Target, an ABM domain-containing protein: MFYAINGIKLKPGVREEFVRLLEANARGASNEPGCISFNVIQDNSNPDVLWFIEAYEQEKDFEDHQQTLHFKEWHPHFNRMIEEFIPNADVMGYPIYPPASGWSENT

Starting antibody Fv, numbered sequentially along each chain: VH: EVQLVESGGGLIQPGGSLRLSCAASGLTLRSSVMSWVRQAPGKGLEWVSVLLRNGNTHYAGSVKGRFTISRDNSKNTLYLQMNSLRAEDTAVYYCARLASFWSFLVWGQGTTVTVSS VL: DIQMTQSPSSLSASVGDRVTITCRASQSIYKYLNWYQQKPGKAPKLLIYAASKLESGVPSRFSGSGSGTDFTLTISSLQPEDFATYYCQQGYDTKNLTFGPGTKVDIK

This is the structural model for those sequences.
């Protein structure tokens, strides 16, 4: 299981539009056989800061997600609406706990 | 080393029922999108059914209402319940794990179902 | 339903030849087209996904191209182990995944 975590800050005034467009990409991502989960969290201290928490079977599946139709339709809108990525907050990696077998929810 | 091993094939009369099993190792079925694909003798590949991670299912029109895909997460095993079998259901049945772009990445070696009088 | 066709239905070629197989979808499937190789008595093996992406462990003599409705699998220099049947498959209509009828490649 491979995790990608990043934060973004939205430009002023775009949050409602961003969330509407995000829902289409999130549904597309959630339907990918290689995507385990796709979560977006609004930061409690700043409503214009959003955190993406994505899980994939393998790192390859994360790379392949970026080549999907729903990602390519989404990504230009993402780019025009974000002010910046939250600096030094990007994380990509593999879970340590529970062990890999425990991520199946059967253990 | 990911492996899928099908079993439960055999000879059955028309109208009969049969349950195929697919035992998985090296992968967790709970988090996988799984499918059955069949191949009649001398014919091409035919998709049969898919089981999504959330439990939703889809079926080919030729088997809808007769076949049921399911899994047992505690046994890491996928099933295909086949009812009201017909001669045209005669095939090798493969289980497979789906990957990016809905490709069939991991295949079992198949189990043979023969529906004959 | 999305219908998939392949051309030719069969072909014969010599070792070292460039082989081209085409696949056509009845409607746009964008790049959701996958290619498989199947040898007699064996399960299919994924070669190409997303029209042009080579699966890990597949020899580089295999390549794929196309988008929309028309797709091509190319073997740049046919090898003896490439004697097989090749199938395309669409992954766009996820409620009815469909395969092409197959193209048999015989070594001349």
């Amino acid at each position: 299981m491979f995790y990608a975590i990043n934060g973004i800050k939205l430009k002023p005034g775009v949050r409602e539009e961003f969330v509407r467009l995000l829902e289409a990409n999130a549904r597309g991502a959630s339907n990918e056989p290689g995507c385990i989960s796709f979560n977006v969290i609004q930061d409690n201290s700043n409503p214009d800061v959003l955190w993406f928490i994505e899980a994939y079977e393998q790192e390859k599946d994360f790379e392949d997600h970026q080549q999907t139709l729903h990602f390519k339709e989404w990504h230009p809108h993402f780019n025009r609406m974000i002010e910046e990525f939250i600096p030094n907050a990007d994380v990509m990696g593999y879970p340590i706990y529970p062990p890999a077998s425990g991520w199946s929810e059967n253990t | 080393e990911v492996q899928l091993v099908e079993s439960g094939g055999g000879l059955i009369q028309p109208g009969g029922s049969l349950r195929l099993s697919c035992a998985a190792s090296g992968l967790t079925l709970r988090s996988s999108v799984m499918s059955w694909v069949r191949q009649a003798p001398g014919k091409g590949l035919e998709w049969v059914s898919v089981l999504l991670r959330n439990g939703n299912t889809h079926y080919a029109g030729s088997v809808k209402g007769r076949f049921t895909i399911s899994r047992d997460n505690s046994k890491n095993t996928l099933y295909l319940q086949m009812n009201s079998l017909r001669a045209e259901d005669t095939a090798v049945y493969y289980c497979a794990r789906l990957a990016s772009f809905w490709s069939f990445l991991v295949w079992g070696q198949g189990t043979t179902v023969t529906v004959s009088s | 339903d999305i219908q998939m066709t392949q051309s030719p239905s069969s072909l014969s070629a010599s070792v070292g030849d460039r082989v081209t197989i085409t696949c056509r979808a009845s409607q746009s499937i964008y790049k959701y087209l996958n290619w498989y190789q199947q040898k007699p008595g064996k399960a299919p093996k994924l070669l190409i996904y997303a029209a042009s992406k080579l699966e890990s462990g597949v020899p580089s003599r295999f390549s794929g191209s196309g988008s929309g409705t028309d797709f091509t699998l190319t073997i740049s220099s046919l090898q003896p182990e490439d004697f097989a049947t090749y199938y395309c498959q669409q992954g766009y209509d996820t409620k009815n995944l469909t395969f092409g009828p197959g193209t048999k490649v015989d070594i001349k």

All structures and outcomes here were predicted by a model, not measured, and real binding may differ.

## Mutant 1

The heavy-chain mutations H:Arg30Lys, H:Ala99Asp and H:Ser100Ala ranked far lower than the starting design, which served as the first template. H:Ser100 had hydrogen-bonded to Asp61 and Asp64 (target residues carry no prefix), and H:Arg30 to the Ser104 backbone. The mutant could not be placed confidently. Removing a hydroxyl and adding a carboxylate near an acidic helix may both have hurt, though neither was tested alone.

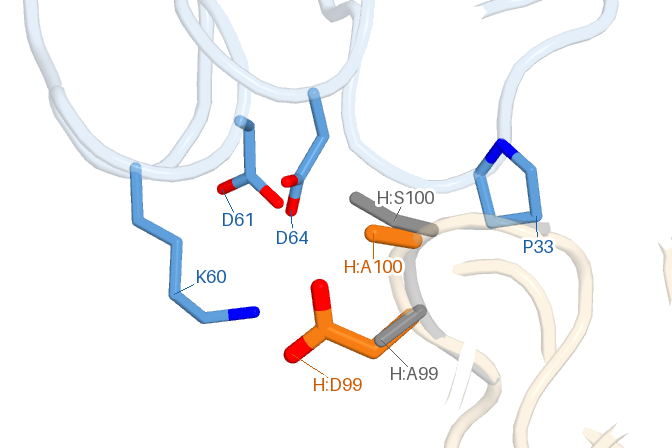
H:Ser100Ala and H:Ala99Asp laid onto the template's pose, with old side chains gray, new ones orange, and target Pro33, Lys60, Asp61 and Asp64 blue. Dashes in these pictures mark polar contacts in a single prediction; a bond that most other predictions lack is treated as absent in the text.

## Mutant 2

With H:Val33Ile, H:Leu98Tyr and H:Phe101Trp, computed binding went down sharply. H:Val33 and H:Leu98 had rested against Pro33, and H:Phe101 against Asp64, Gln67 and Thr68. No reliable pose emerged. All three replacements were larger, which suggested crowding at one or more sites.

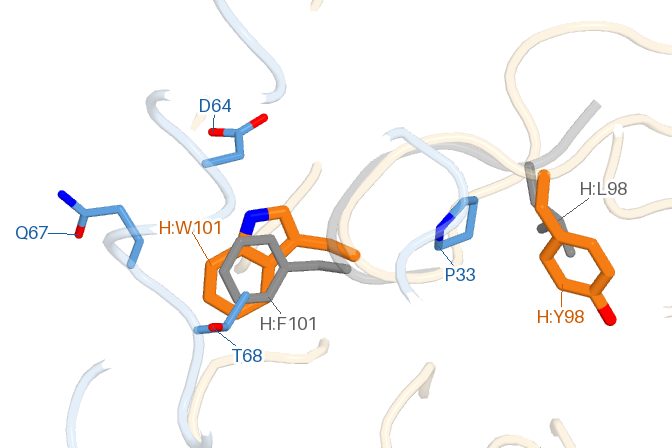
H:Phe101Trp and H:Leu98Tyr with target Pro33, Asp64, Gln67 and Thr68.

## Mutant 3

The light-chain mutation L:Tyr32Leu was predicted to impair binding severely. The tyrosine had lain against Leu69 and hydrogen-bonded to its backbone, and without it the antibody's placement became uncertain. Leucine kept hydrophobic character, but apparently could not replace the ring and hydroxyl.

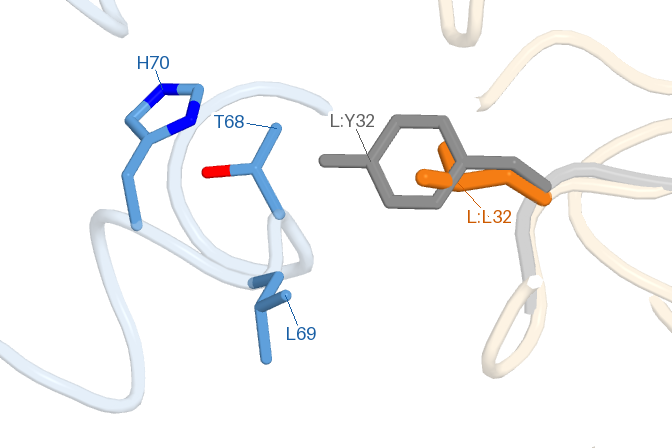
L:Tyr32Leu laid onto the template's pose, beside target Thr68, Leu69 and His70.

## Mutant 4

H:Arg30Ser ranked about level with the template. The arginine's hydrogen bond to the Ser104 backbone disappeared, and serine made no lasting contact, so that bond seemed to contribute little.

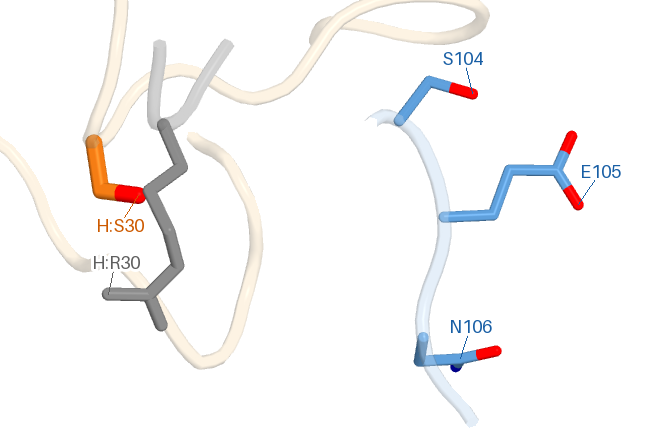
H:Arg30Ser near target Ser104, Glu105 and Asn106.

## Mutant 5

H:Thr28Asp left computed binding essentially unchanged. Threonine had leaned on Ser104, whereas aspartate found no consistent partner. This second CDR-H1 contact with the target's C-terminal loop also looked dispensable.

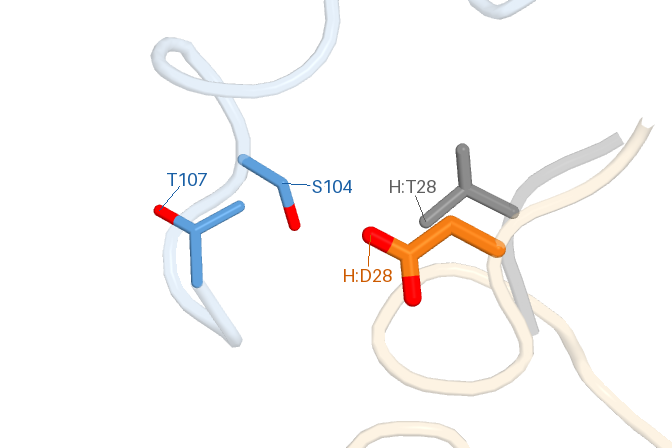
H:Thr28Asp with target Ser104 and Thr107.

## Mutant 6

By the model, H:Arg30Asn was about as likely to bind as the template. Like serine, asparagine gave up the bond to Ser104 without forming a stable alternative, suggesting that neither length nor positive charge was needed here. The starting design remained the template.

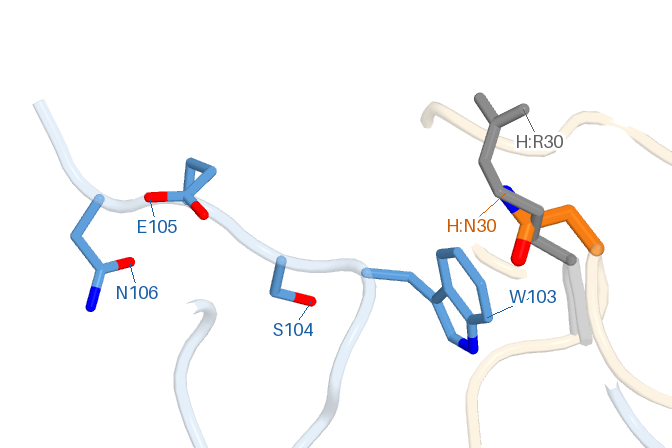
H:Arg30Asn alongside target Trp103, Ser104, Glu105 and Asn106.

## Mutant 7

H:Leu98Pro was predicted to improve binding and became the template. Proline sat against Pro33 as leucine had, but contacts changed elsewhere. H:Arg53 gained a salt bridge with Glu57, H:Trp102 a hydrogen bond to the Asn31 backbone, and L:Tyr49 one to Lys60, while H:Phe101 lost its packing against Asp64. Proline restricts the backbone and may have held CDR-H3 in a shape that seated the surrounding residues better.

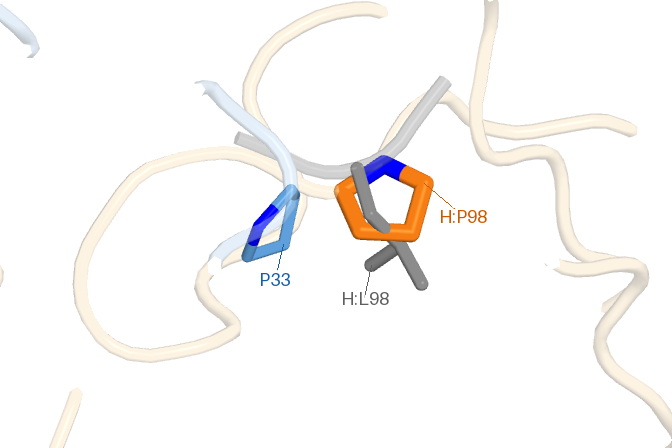
H:Leu98Pro against target Pro33.

## Mutant 8

Computed binding went up with L:Thr94Asp, which was carried forward. Threonine at this CDR-L3 position had hydrogen-bonded to Asn31, whereas aspartate only grazed it. The contacts did not explain the gain.

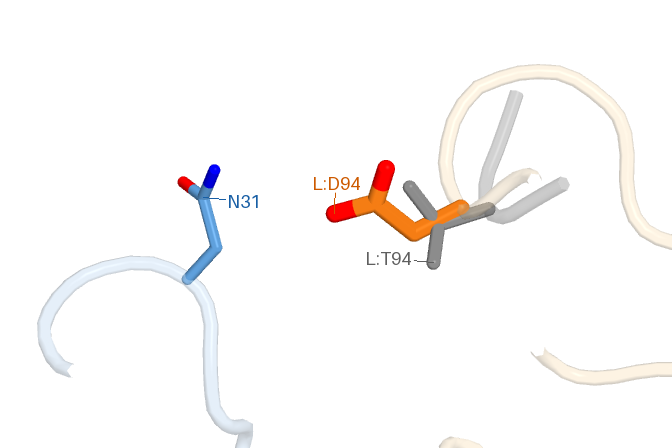
L:Thr94Asp beside target Asn31.

## Mutant 9

H:Leu29Ser, H:Ser31Tyr and H:Leu52Lys together ranked higher, and all three entered the template. Neither leucine had engaged the target steadily, and H:Ser31 had only brushed Glu57 and Ser104. The new H:Ser29 and H:Tyr31 lightly touched Glu105, while H:Lys52 hydrogen-bonded to Asn31. That asparagine also gained packing from H:Trp102 and a hydrogen bond from L:Asp94. A long, flexible donor such as lysine plausibly suited it, although the lysine's share of the gain was not isolated.

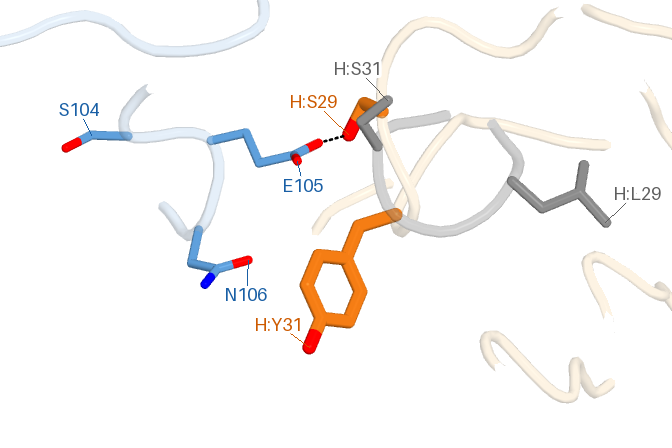
H:Ser31Tyr and H:Leu29Ser near target Ser104, Glu105 and Asn106.

## Mutant 10

L:Tyr32Arg made the antibody far less likely to bind, by the model, and left it without a dependable pose. Arginine can donate hydrogen bonds, but its flexible, charged side chain was probably a poor substitute for a tyrosine that both covered hydrophobic Leu69 and bonded to its backbone.

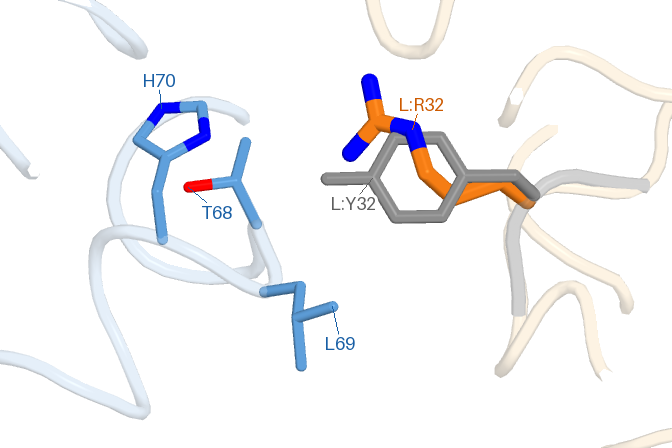
L:Tyr32Arg laid onto the template's pose, with target Thr68, Leu69 and His70.

## Mutant 11

L:Tyr32His ranked far lower than the template. Histidine scarcely reached Leu69, and the backbone hydrogen bond was gone. Taken with leucine and arginine, this implied that the site needed tyrosine's combination of reach, flat surface and terminal hydroxyl, which a smaller polar ring could not supply.

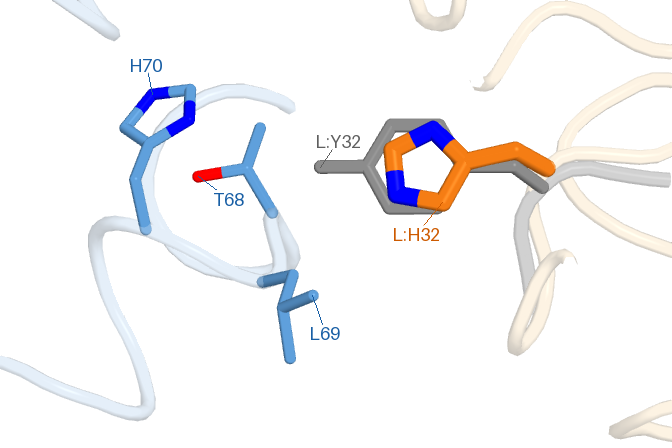
L:Tyr32His next to target Thr68, Leu69 and His70.

## Mutant 12

Combining H:Arg30Met, H:Pro98Val and L:Tyr30Met sent computed binding down steeply. The pose shifted, and H:Met30 lacked the backbone hydrogen bond that H:Arg30 had by then formed with Glu105. Valine still met Pro33, and L:Met30 still met Leu69. Since other substitutions of H:Arg30 were tolerated, losing the rigid proline or the light-chain aromatic ring seemed the likelier cause.

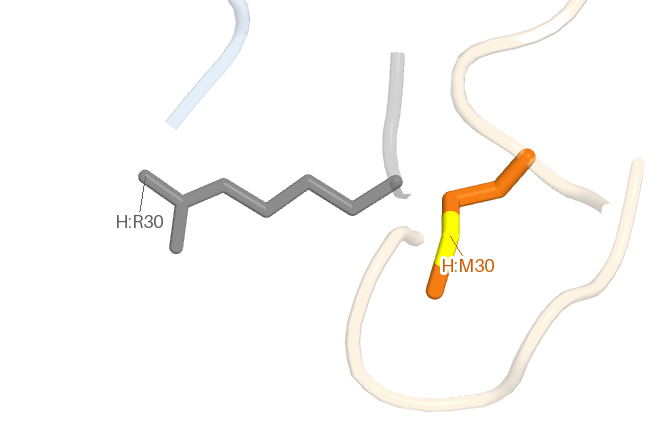
H:Arg30Met, with the template laid onto the new pose and no target residue near enough to draw.

## Mutant 13

H:Arg30Leu, H:Arg53Asn and L:Asp94Leu were together predicted to impair binding greatly. H:Arg53 had bonded to the Pro33 and Cys35 backbones, lain against Ile36 and paired with Glu57. The shorter, neutral asparagine kept only the Cys35 bond. L:Leu94 traded a hydrogen bond to Asn31 for packing, and H:Leu30 left Glu105 for Ser101.

In the shifted pose, H:Tyr31 reached Ile36 and H:Trp102 bonded to the Asn31 backbone, evidently without compensating. The loss of the H:Arg53 network was a plausible but unisolated cause.

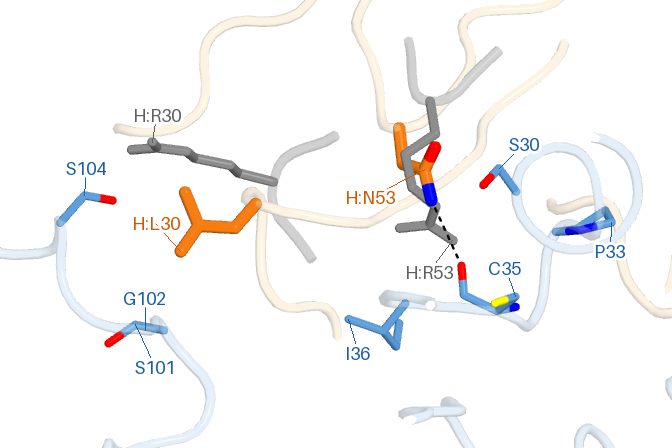
H:Arg53Asn and H:Arg30Leu with target Ser30, Pro33, Cys35, Ile36, Ser101, Gly102 and Ser104.

## Mutant 14

Computed binding held steady with H:Ser32Thr, which was not kept. Threonine turned serine's glancing contact with Glu57 into a hydrogen bond. That carboxylate was already paired with H:Arg53 and H:Arg97, so another donor may have had little to add.

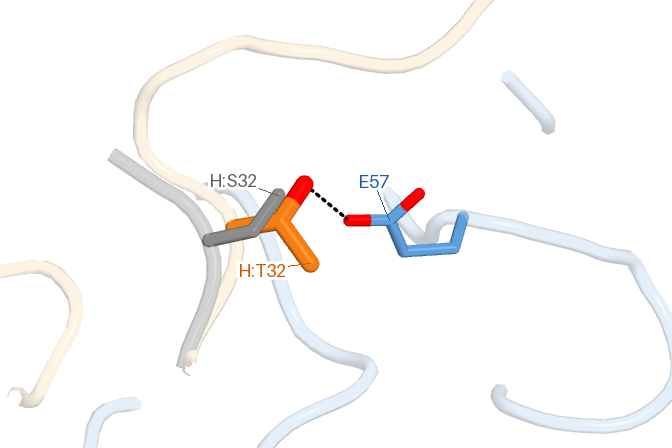
H:Ser32Thr beside target Glu57.

## Mutant 15

H:Phe101Tyr was much less likely to bind, by the model. Phenylalanine had spread across Asp64, Gln67 and Thr68. Tyrosine gained a hydrogen bond to the Gln67 backbone but packed against that residue alone. Accommodating the hydroxyl probably drew the ring out of its seat, costing more than the bond returned.

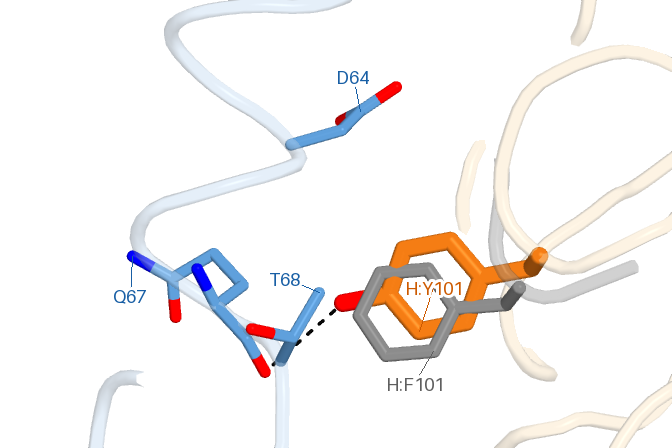
H:Phe101Tyr with target Asp64, Gln67 and Thr68.

## Mutant 16

H:Arg30Ser, now on the updated template, ranked about the same and was not retained. The backbone hydrogen bond to Glu105 gave way to a faint contact with Ser104, again suggesting that this edge of the interface mattered little.

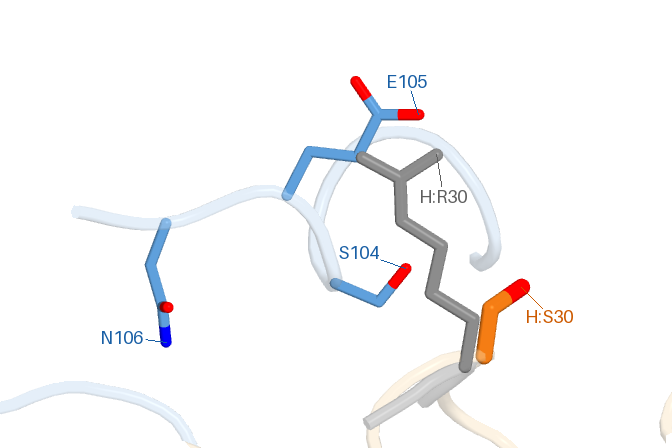
H:Arg30Ser alongside target Ser104, Glu105 and Asn106.

## Mutant 17

With H:Phe101His, L:Tyr30Gln and L:Tyr92Met, computed binding went far down, and the model settled on no convincing pose. H:Phe101 had covered Asp64, Gln67 and Thr68, while L:Tyr30 had pressed against Leu69 and L:Tyr92 had skimmed it. Replacing all three likely stripped too much aromatic surface from one patch, though their separate effects were unknown.

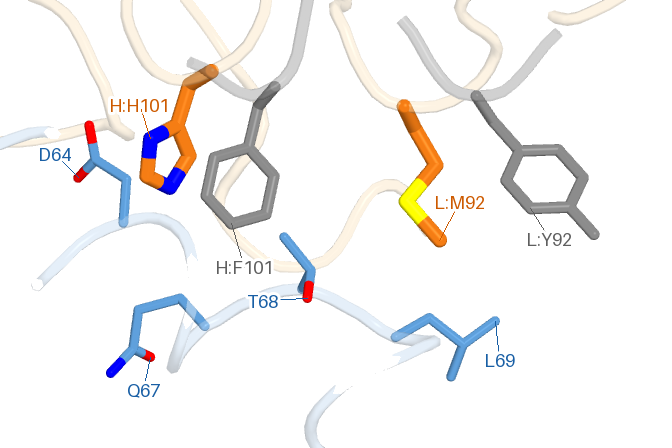
H:Phe101His and L:Tyr92Met near target Asp64, Gln67, Thr68 and Leu69.

## Mutant 18

The reversion H:Tyr31Ser had no clear effect on predicted binding, so the template kept tyrosine. Its marginal contact with Glu105 vanished, and H:Arg53 gained packing against Cys35. The gain in mutant 9 therefore probably came from H:Leu52Lys, H:Leu29Ser or both.

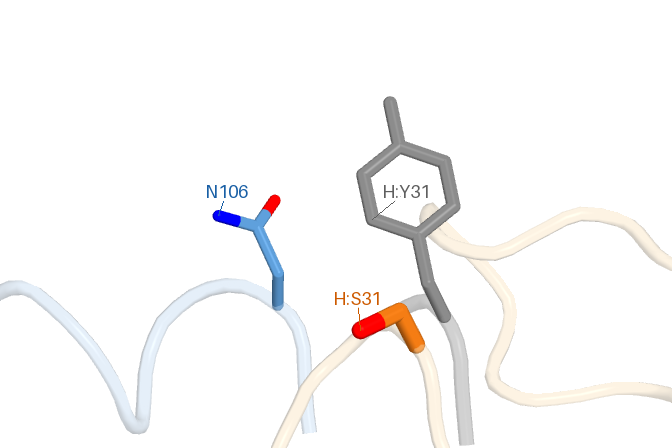
H:Tyr31Ser near target Asn106.

## The final design

The best design was mutant 9, which carried H:Leu29Ser, H:Ser31Tyr, H:Leu52Lys, H:Leu98Pro and L:Thr94Asp. It ranked far higher than the start, and its interface was predicted with confidence.

Final sequence: VH: EVQLVESGGGLIQPGGSLRLSCAASGLTSRYSVMSWVRQAPGKGLEWVSVLKRNGNTHYAGSVKGRFTISRDNSKNTLYLQMNSLRAEDTAVYYCARPASFWSFLVWGQGTTVTVSS VL: DIQMTQSPSSLSASVGDRVTITCRASQSIYKYLNWYQQKPGKAPKLLIYAASKLESGVPSRFSGSGSGTDFTLTISSLQPEDFATYYCQQGYDDKNLTFGPGTKVDIK

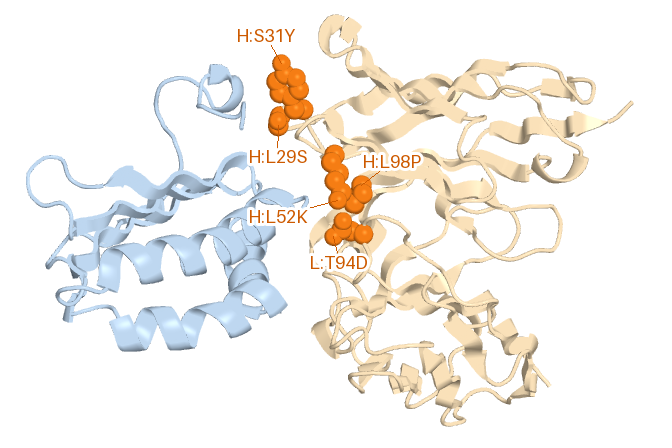
The final complex, with the target pale blue, the antibody pale orange and side chains that differ from the start as orange spheres.

## What the predictions favored

Along the target's Asp64 to Leu69 stretch, the predictions favored closely fitted aromatics: phenylalanine at H:101 and tyrosine at L:32, supported by L:Tyr30. The hydroxyls of H:Ser100 and L:Tyr49 suited the acidic helix bearing Asp61 and Asp64.

Around Pro33, they favored compact nonpolar residues, proline at H:98 and valine at H:33, beside H:Trp102. Arginines at H:53 and H:97 matched Glu57, with H:Arg53 also reaching the Pro33 and Cys35 backbones. Asn31 had polar partners in H:Lys52 and L:Asp94. CDR-H1 contacts with the target's C-terminal loop appeared largely optional.

The clearest changes to avoid were replacing L:Tyr32 and adding a hydroxyl to H:Phe101. Combined mutants also argued, less directly, against extra bulk near Pro33, negative charge near the acidic helix and shortening H:Arg53. A new hydrogen bond did not by itself raise computed binding, and at H:101 it was a poor trade for broad packing.